# Reshaping a Minibinder for TFB5: A Worked Example

The surface covered by the binder centers on one target strand, T5 to G12, whose backbone is free to pair with a partner. Beside it lie a greasy patch from two helices (L16, I20, V50, V53, V57) and a more polar rim (K36 to K41, N42). The target is the TFB5 subunit of the general transcription and DNA repair factor TFIIH, from Chlorella.

Target: MVQATHGVLITGDVVLIEFIRSLNEEQPPKERFIIKDLGEKNLFIKDKKVEFVQKKVAEWQQSLRFEPKKDQQQQQQQ

The binder is an 87-residue minibinder. Its first strand (residues 4 to 11) pairs with the target strand, while its third and fourth helices cover the rim and L9.

Starting design: MNFLELFEFEGDIEEMMEENKDEFEEFMEELLKETGLSEGALLFMDWDDLNEVAEKIYEKNPKKYSKVFVIFLLYFHDLFEELKKKQ

Predicted starting complex, target first:
């Protein structure tokens, strides 16, 4: 029955949600986790996959900010 | 910029609406005020525009509205999908 619903709503900005959509499409059909796509900023996902998604989001966000050799340094010389 | 918020949901939508009836009615009253529309007229809004208004109401009291926000999205998404089939 589709009447009983179990999962977690993820709310986030459009870029974050697009990343998660792409992540879901990368999974084998058995491992896909989006139960319902609820719009640009909301996804309803399987609760067993929440930790996986959180980890992938954190890794993705870190990859956007970490550079092996920074030319962007914080300068607080005053 | 990248915001992630998580809300656990388990149950039948109709049961969850009944269990959270006071908060859901309060949420819906706020939604109707913000849009200036009747309940039926909400179904003619753009889905993402409706969600944006609903999110603003949820943000006024996230602890109170966390479950009903999820219930709202699940329930109205089904209604919007049914309307598309009638076109």

Structures and outcomes alike were computed, not measured: each edit's effect was inferred from how favorably a structure prediction model rated the interface. Each variant was compared with the parent sequence, the best design so far.

## 1. N51H

The edit N51H, in the binder's third helix, is predicted to be very harmful, so the parent sequence stayed as it was. N51 had used its side chain to hydrogen-bond the backbone of the target's L38. The model gave no reliable placement for H51, so its contacts cannot be read. Histidine's greater bulk may have suited this spot poorly.

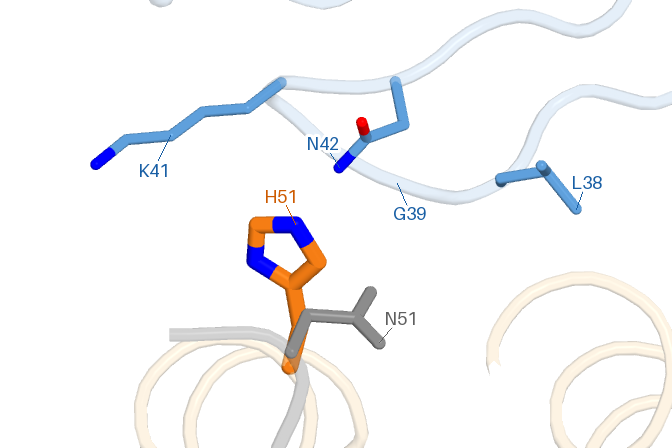
N51H, with the old side chain in gray, the new one in orange, and target residues L38, G39, K41 and N42 in blue. In every panel, a dashed line is a polar contact in that particular model; the text follows the consensus of the predictions, so the two can differ.

## 2. D48R/H77L

Joining D48R in helix 3 to H77L in helix 4 is predicted to diminish binding greatly; neither edit was kept. D48 had hydrogen-bonded the backbone of the target's E40, despite the like charge nearby, and H77 had bonded the backbone of D37 and rested on L38. No trustworthy pose emerged. Leucine cannot replace a side-chain hydrogen bond, which may have contributed, but the two edits were not separated.

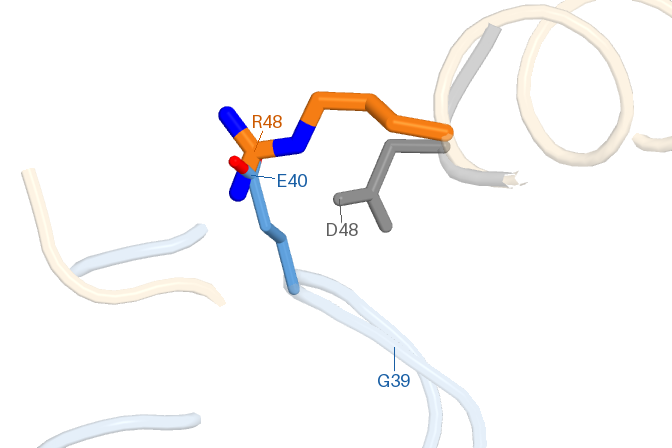
D48R, laid onto the earlier design's pose, near target residues G39 and E40.

## 3. L4W

For L4W, at the start of the binder's strand, the predicted effect is neutral, and L4 was retained. Leucine had touched the target's I10 and L16. Tryptophan kept both and reached I20, V53, Q54 and V57 as well, while F3 gained Q61. The contacts alone don't explain why so much added coverage brought no predicted gain.

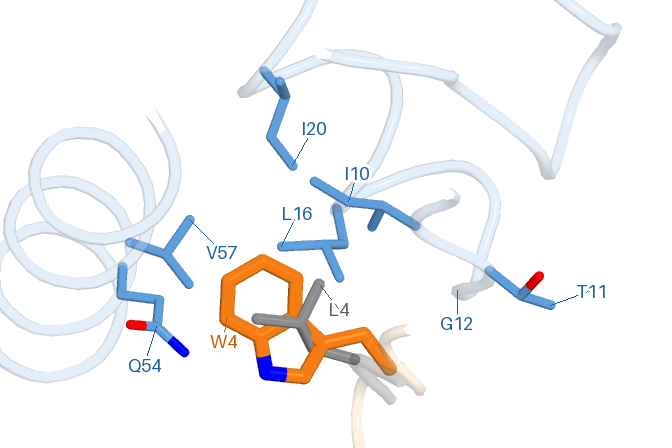
L4W beside target residues I10, T11, G12, L16, I20, Q54 and V57.

## 4. L6F

L6F, in the middle of the same strand, is predicted to be harmless but no improvement, and the parent sequence was unchanged. L6 had lain against the target's V8, I10 and Q54. The larger phenylalanine held all three and added V50, and neighboring F7 gained T11. The extra greasy contact suits this patch, yet it did not register as stronger predicted binding.

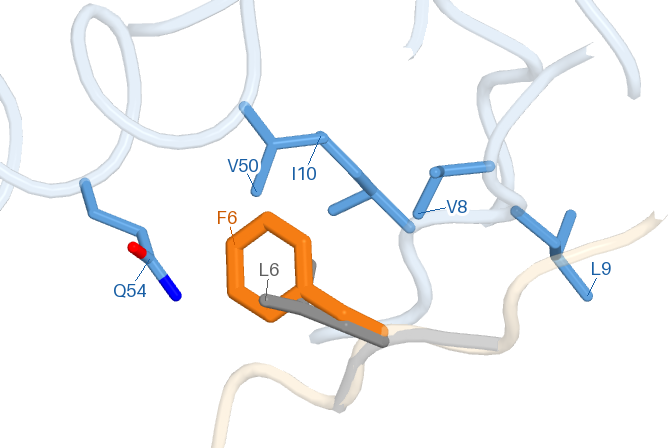
L6F beside target residues V8, L9, I10, V50 and Q54.

## 5. E5L

With E5L, one position earlier in the strand, predicted affinity neither rises nor falls; E5 remained. E5's backbone had paired with that of the target's T11. L5 lost this pairing but met I10 and Q54. M1 and F3 gained greasy neighbors, while L4 let go of I10 and L16. Gains and losses may simply have offset each other.

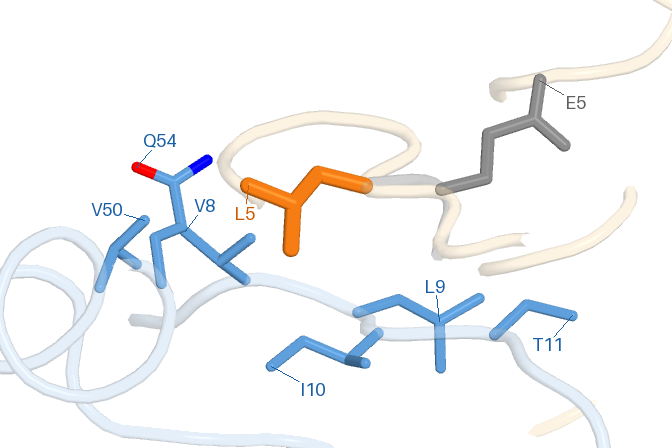
E5L beside target residues V8, L9, I10, T11, V50 and Q54.

## 6. E10N/V70E

The pair E10N, near the strand's end, and V70E, in helix 4, is predicted to bind much worse, and was dropped. E10 had leaned on the target's H6, and V70 on L9. The new interface could not be placed with confidence. A charged glutamate is a poor match for greasy L9, a plausible cause, though E10N was never tried without it.

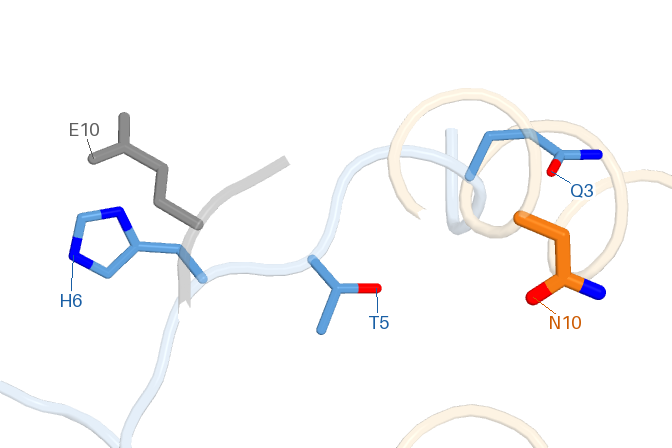
E10N, laid onto the earlier design's pose, near target residues Q3, T5 and H6.

## 7. L6F/D48N

L6F returned, now with D48N in helix 3, and the predicted effect is again neutral; neither was carried forward. F6 once more added the target's V50, and L4 gained I20 and V57. N48 no longer set a negative charge beside E40, but it also lost the hydrogen bond to E40's backbone. That trade may explain the lack of net change.

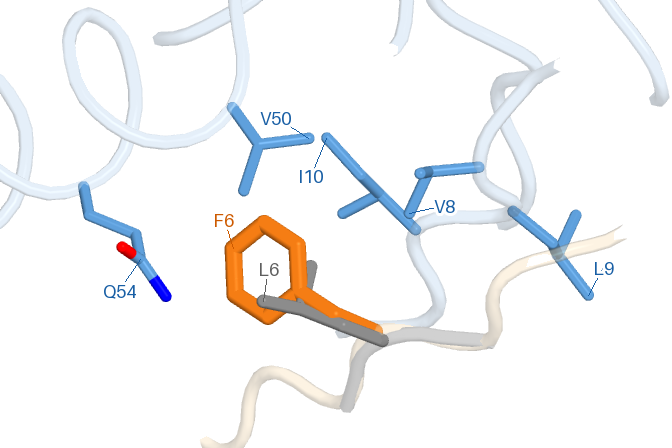
L6F, from the variant L6F/D48N, beside target residues V8, L9, I10, V50 and Q54.

## 8. F3M/L6I

F3M, in the loop before the strand, together with L6I, is predicted to make no real difference, so the parent sequence stood. Residue 3 had only light contact with the target's T11, G12, D13 and L16, and methionine did no more. I6 kept V8 and Q54 but lost I10. Leucine and isoleucine are alike in size and greasiness, which fits the small change.

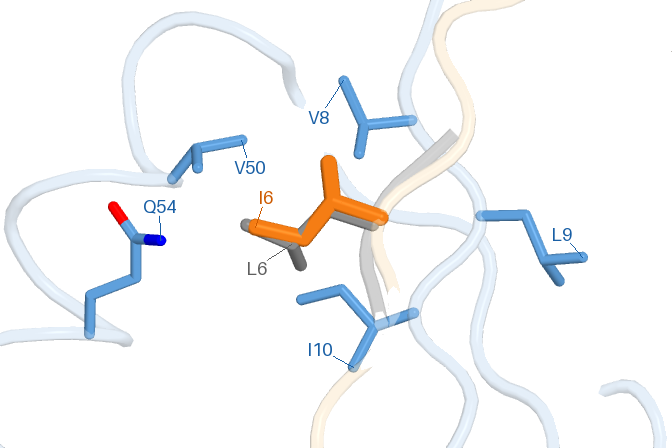
L6I beside target residues V8, L9, I10, V50 and Q54.

## 9. F7I/D48N

The variant joining F7I, in the strand, to D48N, in helix 3, is predicted to bind better, and both edits entered the parent sequence. I7 preserved its predecessor's contacts: backbone pairing with the target's L9 and packing against its side chain. N48 kept the hydrogen bond to E40's backbone without the like charge. Easing that repulsion may have helped, but D48N had brought no gain alongside L6F, so the credit stays open.

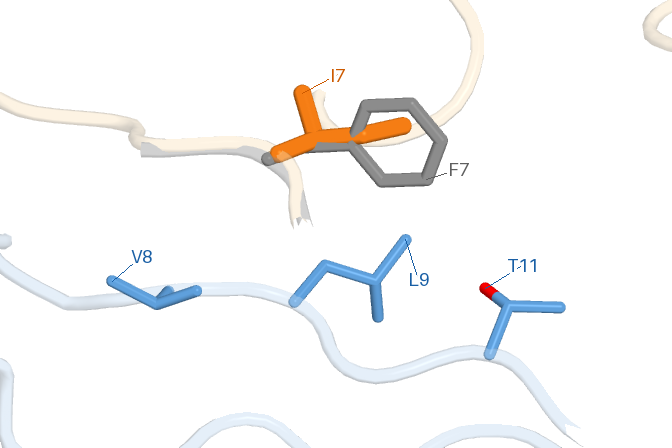
F7I beside target residues V8, L9 and T11.

## 10. F3V/F9L/E14Y/W47Y

Four edits, F3V and F9L near the strand, E14Y in helix 1 and W47Y in helix 3, are together predicted to be neutral, and none was kept. F9 had rested on the target's T5 and F44 and paired with G7's backbone; L9 of the binder only grazed that area. Y47 still touched L38 but lost the hydrogen bond to its backbone. V3 lost Q61, and residue 14 had no steady contact either way. New contacts from L4, L6 and V70 may have compensated.

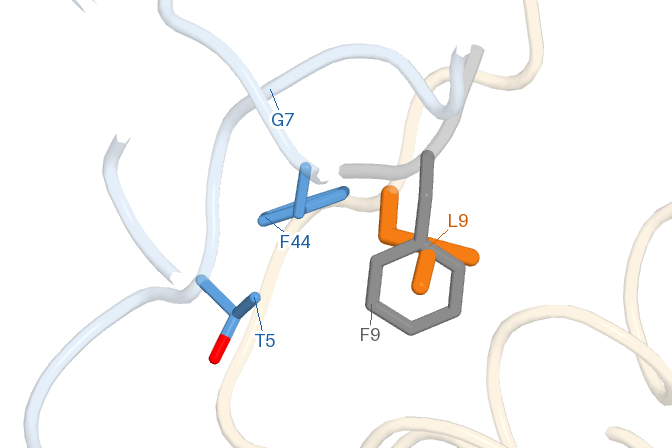
F9L beside target residues T5, G7 and F44.

## 11. L6F/E10S

L6F combined with E10S, near the strand's end, is predicted to boost binding, and both joined the parent sequence. F6 again added the target's V50. S10 still touched H6 and now hydrogen-bonded it, while L4 reached V57 and E55 gained contact with K41 and N42. Since L6F alone had been neutral in the starting design, the small, polar serine may have mattered, but E10S was not isolated.

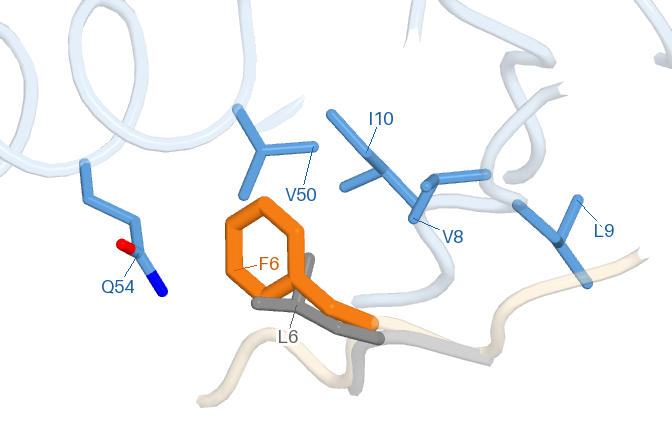
L6F, from the variant L6F/E10S, beside target residues V8, L9, I10, V50 and Q54.

## 12. E55Q

For E55Q, in helix 3, the predicted effect is positive, and the edit was carried forward. E55 had formed a salt bridge with the target's K41 and a hydrogen bond with N42. Q55 gave up the salt bridge, kept N42 and added a hydrogen bond to T11. An uncharged amide may suit these polar neighbors better than a charge. F6 also gained V53, and N51 gained N42.

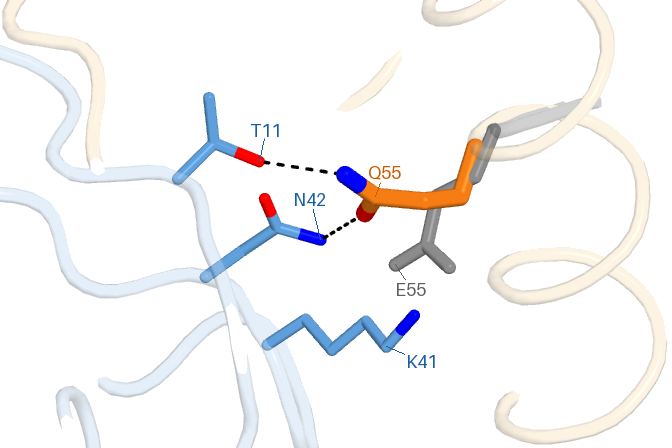
E55Q beside target residues T11, K41 and N42.

## 13. E5A/N51K/F69L/L74M

The set E5A, N51K, F69L and L74M, spread over the strand and helices 3 and 4, is predicted to be very harmful, and was rejected whole. A5 kept its backbone pairing with the target's T11. K51 lost the hydrogen bonds to L38 and N42, L69 lost N42, and M74 gained K36. W47, though unedited, lost its contacts with L38. That loss may have contributed, but no single edit can be blamed.

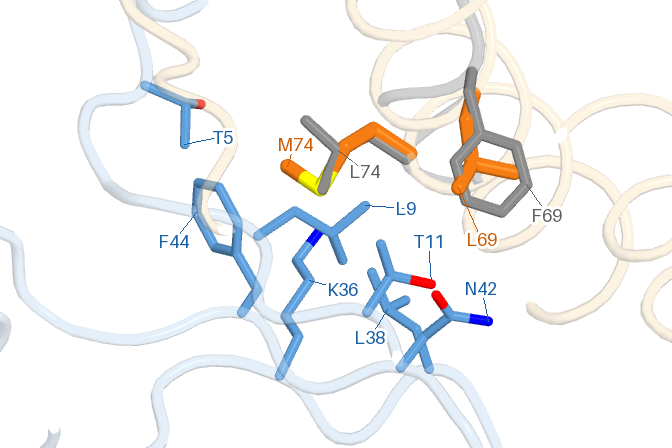
L74M and F69L beside target residues T5, L9, T11, K36, L38, N42 and F44.

## 14. I7W/E59A

I7W in the strand, paired with E59A in helix 3, is predicted to diminish binding greatly, so I7 and E59 stayed. W7 kept its backbone pairing with the target's L9 but no longer lay against the side chain, and L4 lost L16, I20 and V57. Tryptophan may be too large here. E59 had only skimmed K41, making it a less likely cause.

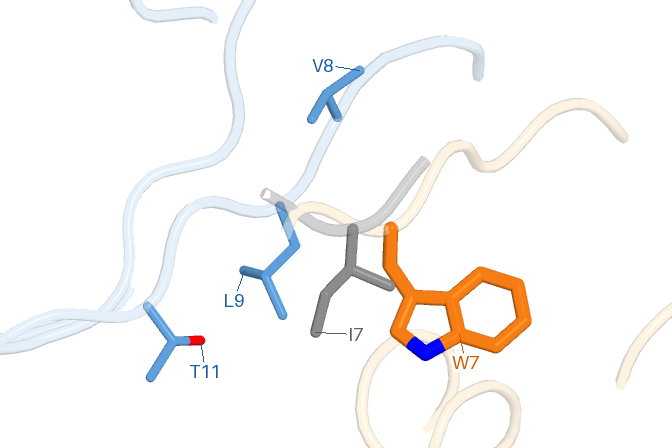
I7W beside target residues V8, L9 and T11.

## 15. S10L

S10L, a lone edit in the strand, is predicted to bind worse, and S10 was retained. Serine had hydrogen-bonded the target's H6. Leucine could only lie against it, having no polar group to offer, which probably explains the fall. E8 picked up contacts with H6 and V8, but they did not make up the difference.

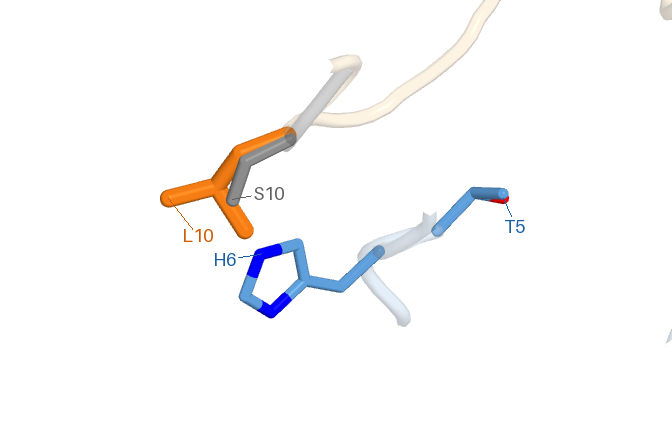
S10L beside target residues T5 and H6.

## 16. F6I/I7F

With F6I and I7F, side by side in the strand, predicted affinity falls sharply; the parent sequence kept F6 and I7. The new F7 held the same contacts with the target's L9 as I7 had. I6 kept V8 and Q54 but lost I10, V50 and V53, and L4 lost I20 and V57. The smaller side chain at position 6 probably left the greasy patch less covered, though the edits were not tested apart.

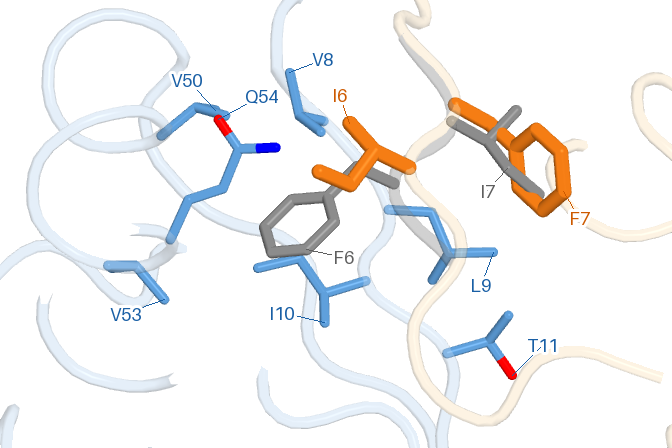
F6I and I7F beside target residues V8, L9, I10, T11, V50, V53 and Q54.

## 17. E8P/F9Y/N51A/E52N

E8P and F9Y in the strand, with N51A and E52N in helix 3, are together predicted to boost binding, and all four were carried forward. Y9 kept F9's contacts with the target's T5, G7 and F44, and P8 touched as lightly as E8 had. A51 gave up hydrogen bonds to L38 and N42. N52, where glutamate had made no steady contact, hydrogen-bonded E40 and met K41. Losing a negative charge near E40 may have helped, but the credit cannot be divided.

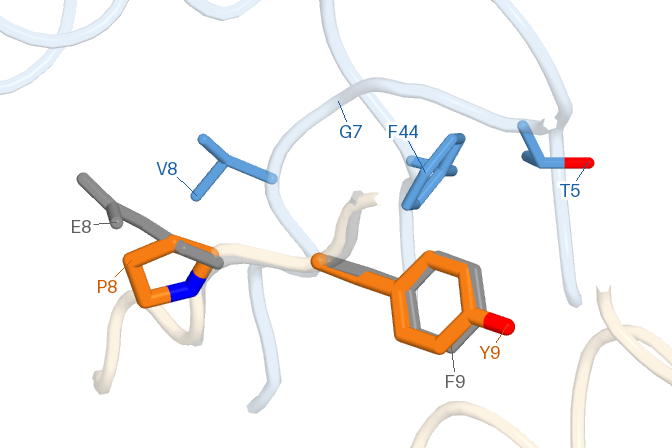
F9Y and E8P beside target residues T5, G7, V8 and F44.

## 18. F3Y/Y9E/D12E/V70M

The combination of F3Y, Y9E, D12E and V70M is predicted to be very harmful, and none was kept. The binder shifted: N2 and L4 now paired with the backbones of the target's T11 and L9, as E5 and I7 had before. Y3 landed on V8, I10, V50 and Q54, and E9 lost all steady contact. A charge where an aromatic ring had met F44 is a likely problem, but not a proven one. M70 still touched L9.

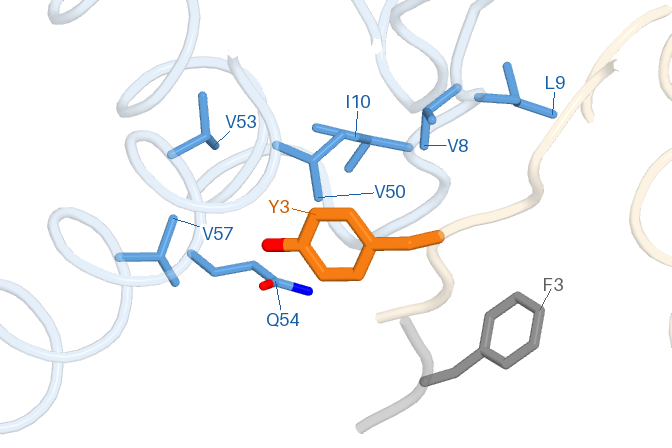
F3Y, with the old binder laid onto the new pose, near target residues V8, L9, I10, V50, V53, Q54 and V57.

## 19. F3I/F6M

F3I, in the loop, with F6M, in the strand, is predicted to bind worse, and both were dropped. F3 had covered the target's T11 and G12 while its backbone bonded D13; I3 merely brushed T11. M6 lost V53, and L4 lost I20 and V57. Replacing two aromatic rings probably thinned the greasy contact, though each edit's share is unknown.

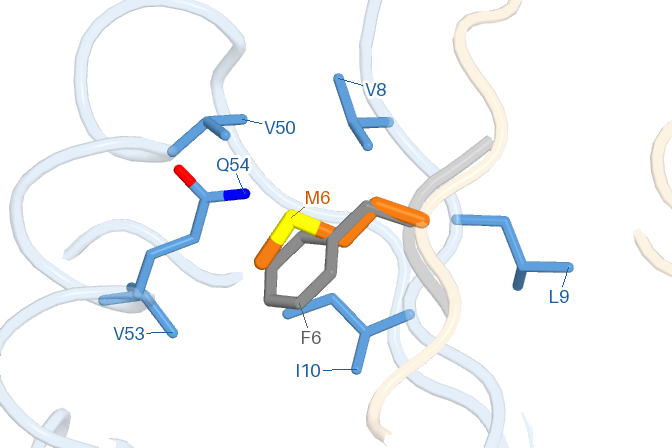
F6M beside target residues V8, L9, I10, V50, V53 and Q54.

## The best design

The best design was the variant from trial 17, predicted to bind far better than the starting design. It carries L6F, F7I, E8P, F9Y, E10S, D48N, N51A, E52N and E55Q.

Final design: MNFLEFIPYSGDIEEMMEENKDEFEEFMEELLKETGLSEGALLFMDWNDLANVAQKIYEKNPKKYSKVFVIFLLYFHDLFEELKKKQ

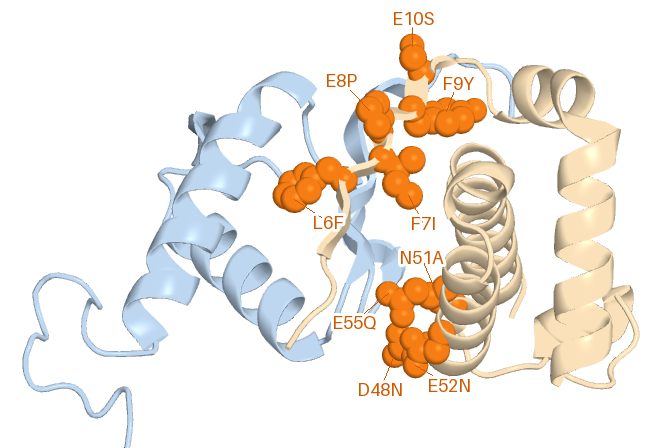
The whole complex, with the target in pale blue, the binder in pale orange, and side chains that differ from the start as orange spheres.

## What this target wants from a binder

The predictions favor a strand that pairs with the target's T5 to T11 and presents a different side chain to each neighbor. Position 6 wants a large, greasy one, best phenylalanine, over V8, I10, V50, V53 and Q54; leucine at 4 supports it, and tryptophan there added nothing. Position 7 suits isoleucine against L9, while tryptophan looks too big. Position 9 favors an aromatic residue near T5 and F44, and glutamate is best avoided. Position 10 wants a small, polar residue for H6; the loss with leucine was seen in isolation. At position 3, phenylalanine remains the safest choice, though its replacements were always tested in company.

On the rim, the predictions favor uncharged, polar side chains: asparagine at 48 and 52 near E40, and glutamine at 55 near T11 and K41. Only the glutamine was tested alone. Position 51 tolerated alanine within a successful set, but histidine alone was very harmful in the starting design. W47, against L38, is worth keeping, although tyrosine was tolerated in one combination. In helix 4, greasy residues at 69, 70, 73 and 74 cover L9 and F44, and a charge at 70 is a risk. D78, which forms a salt bridge with K36, was never varied.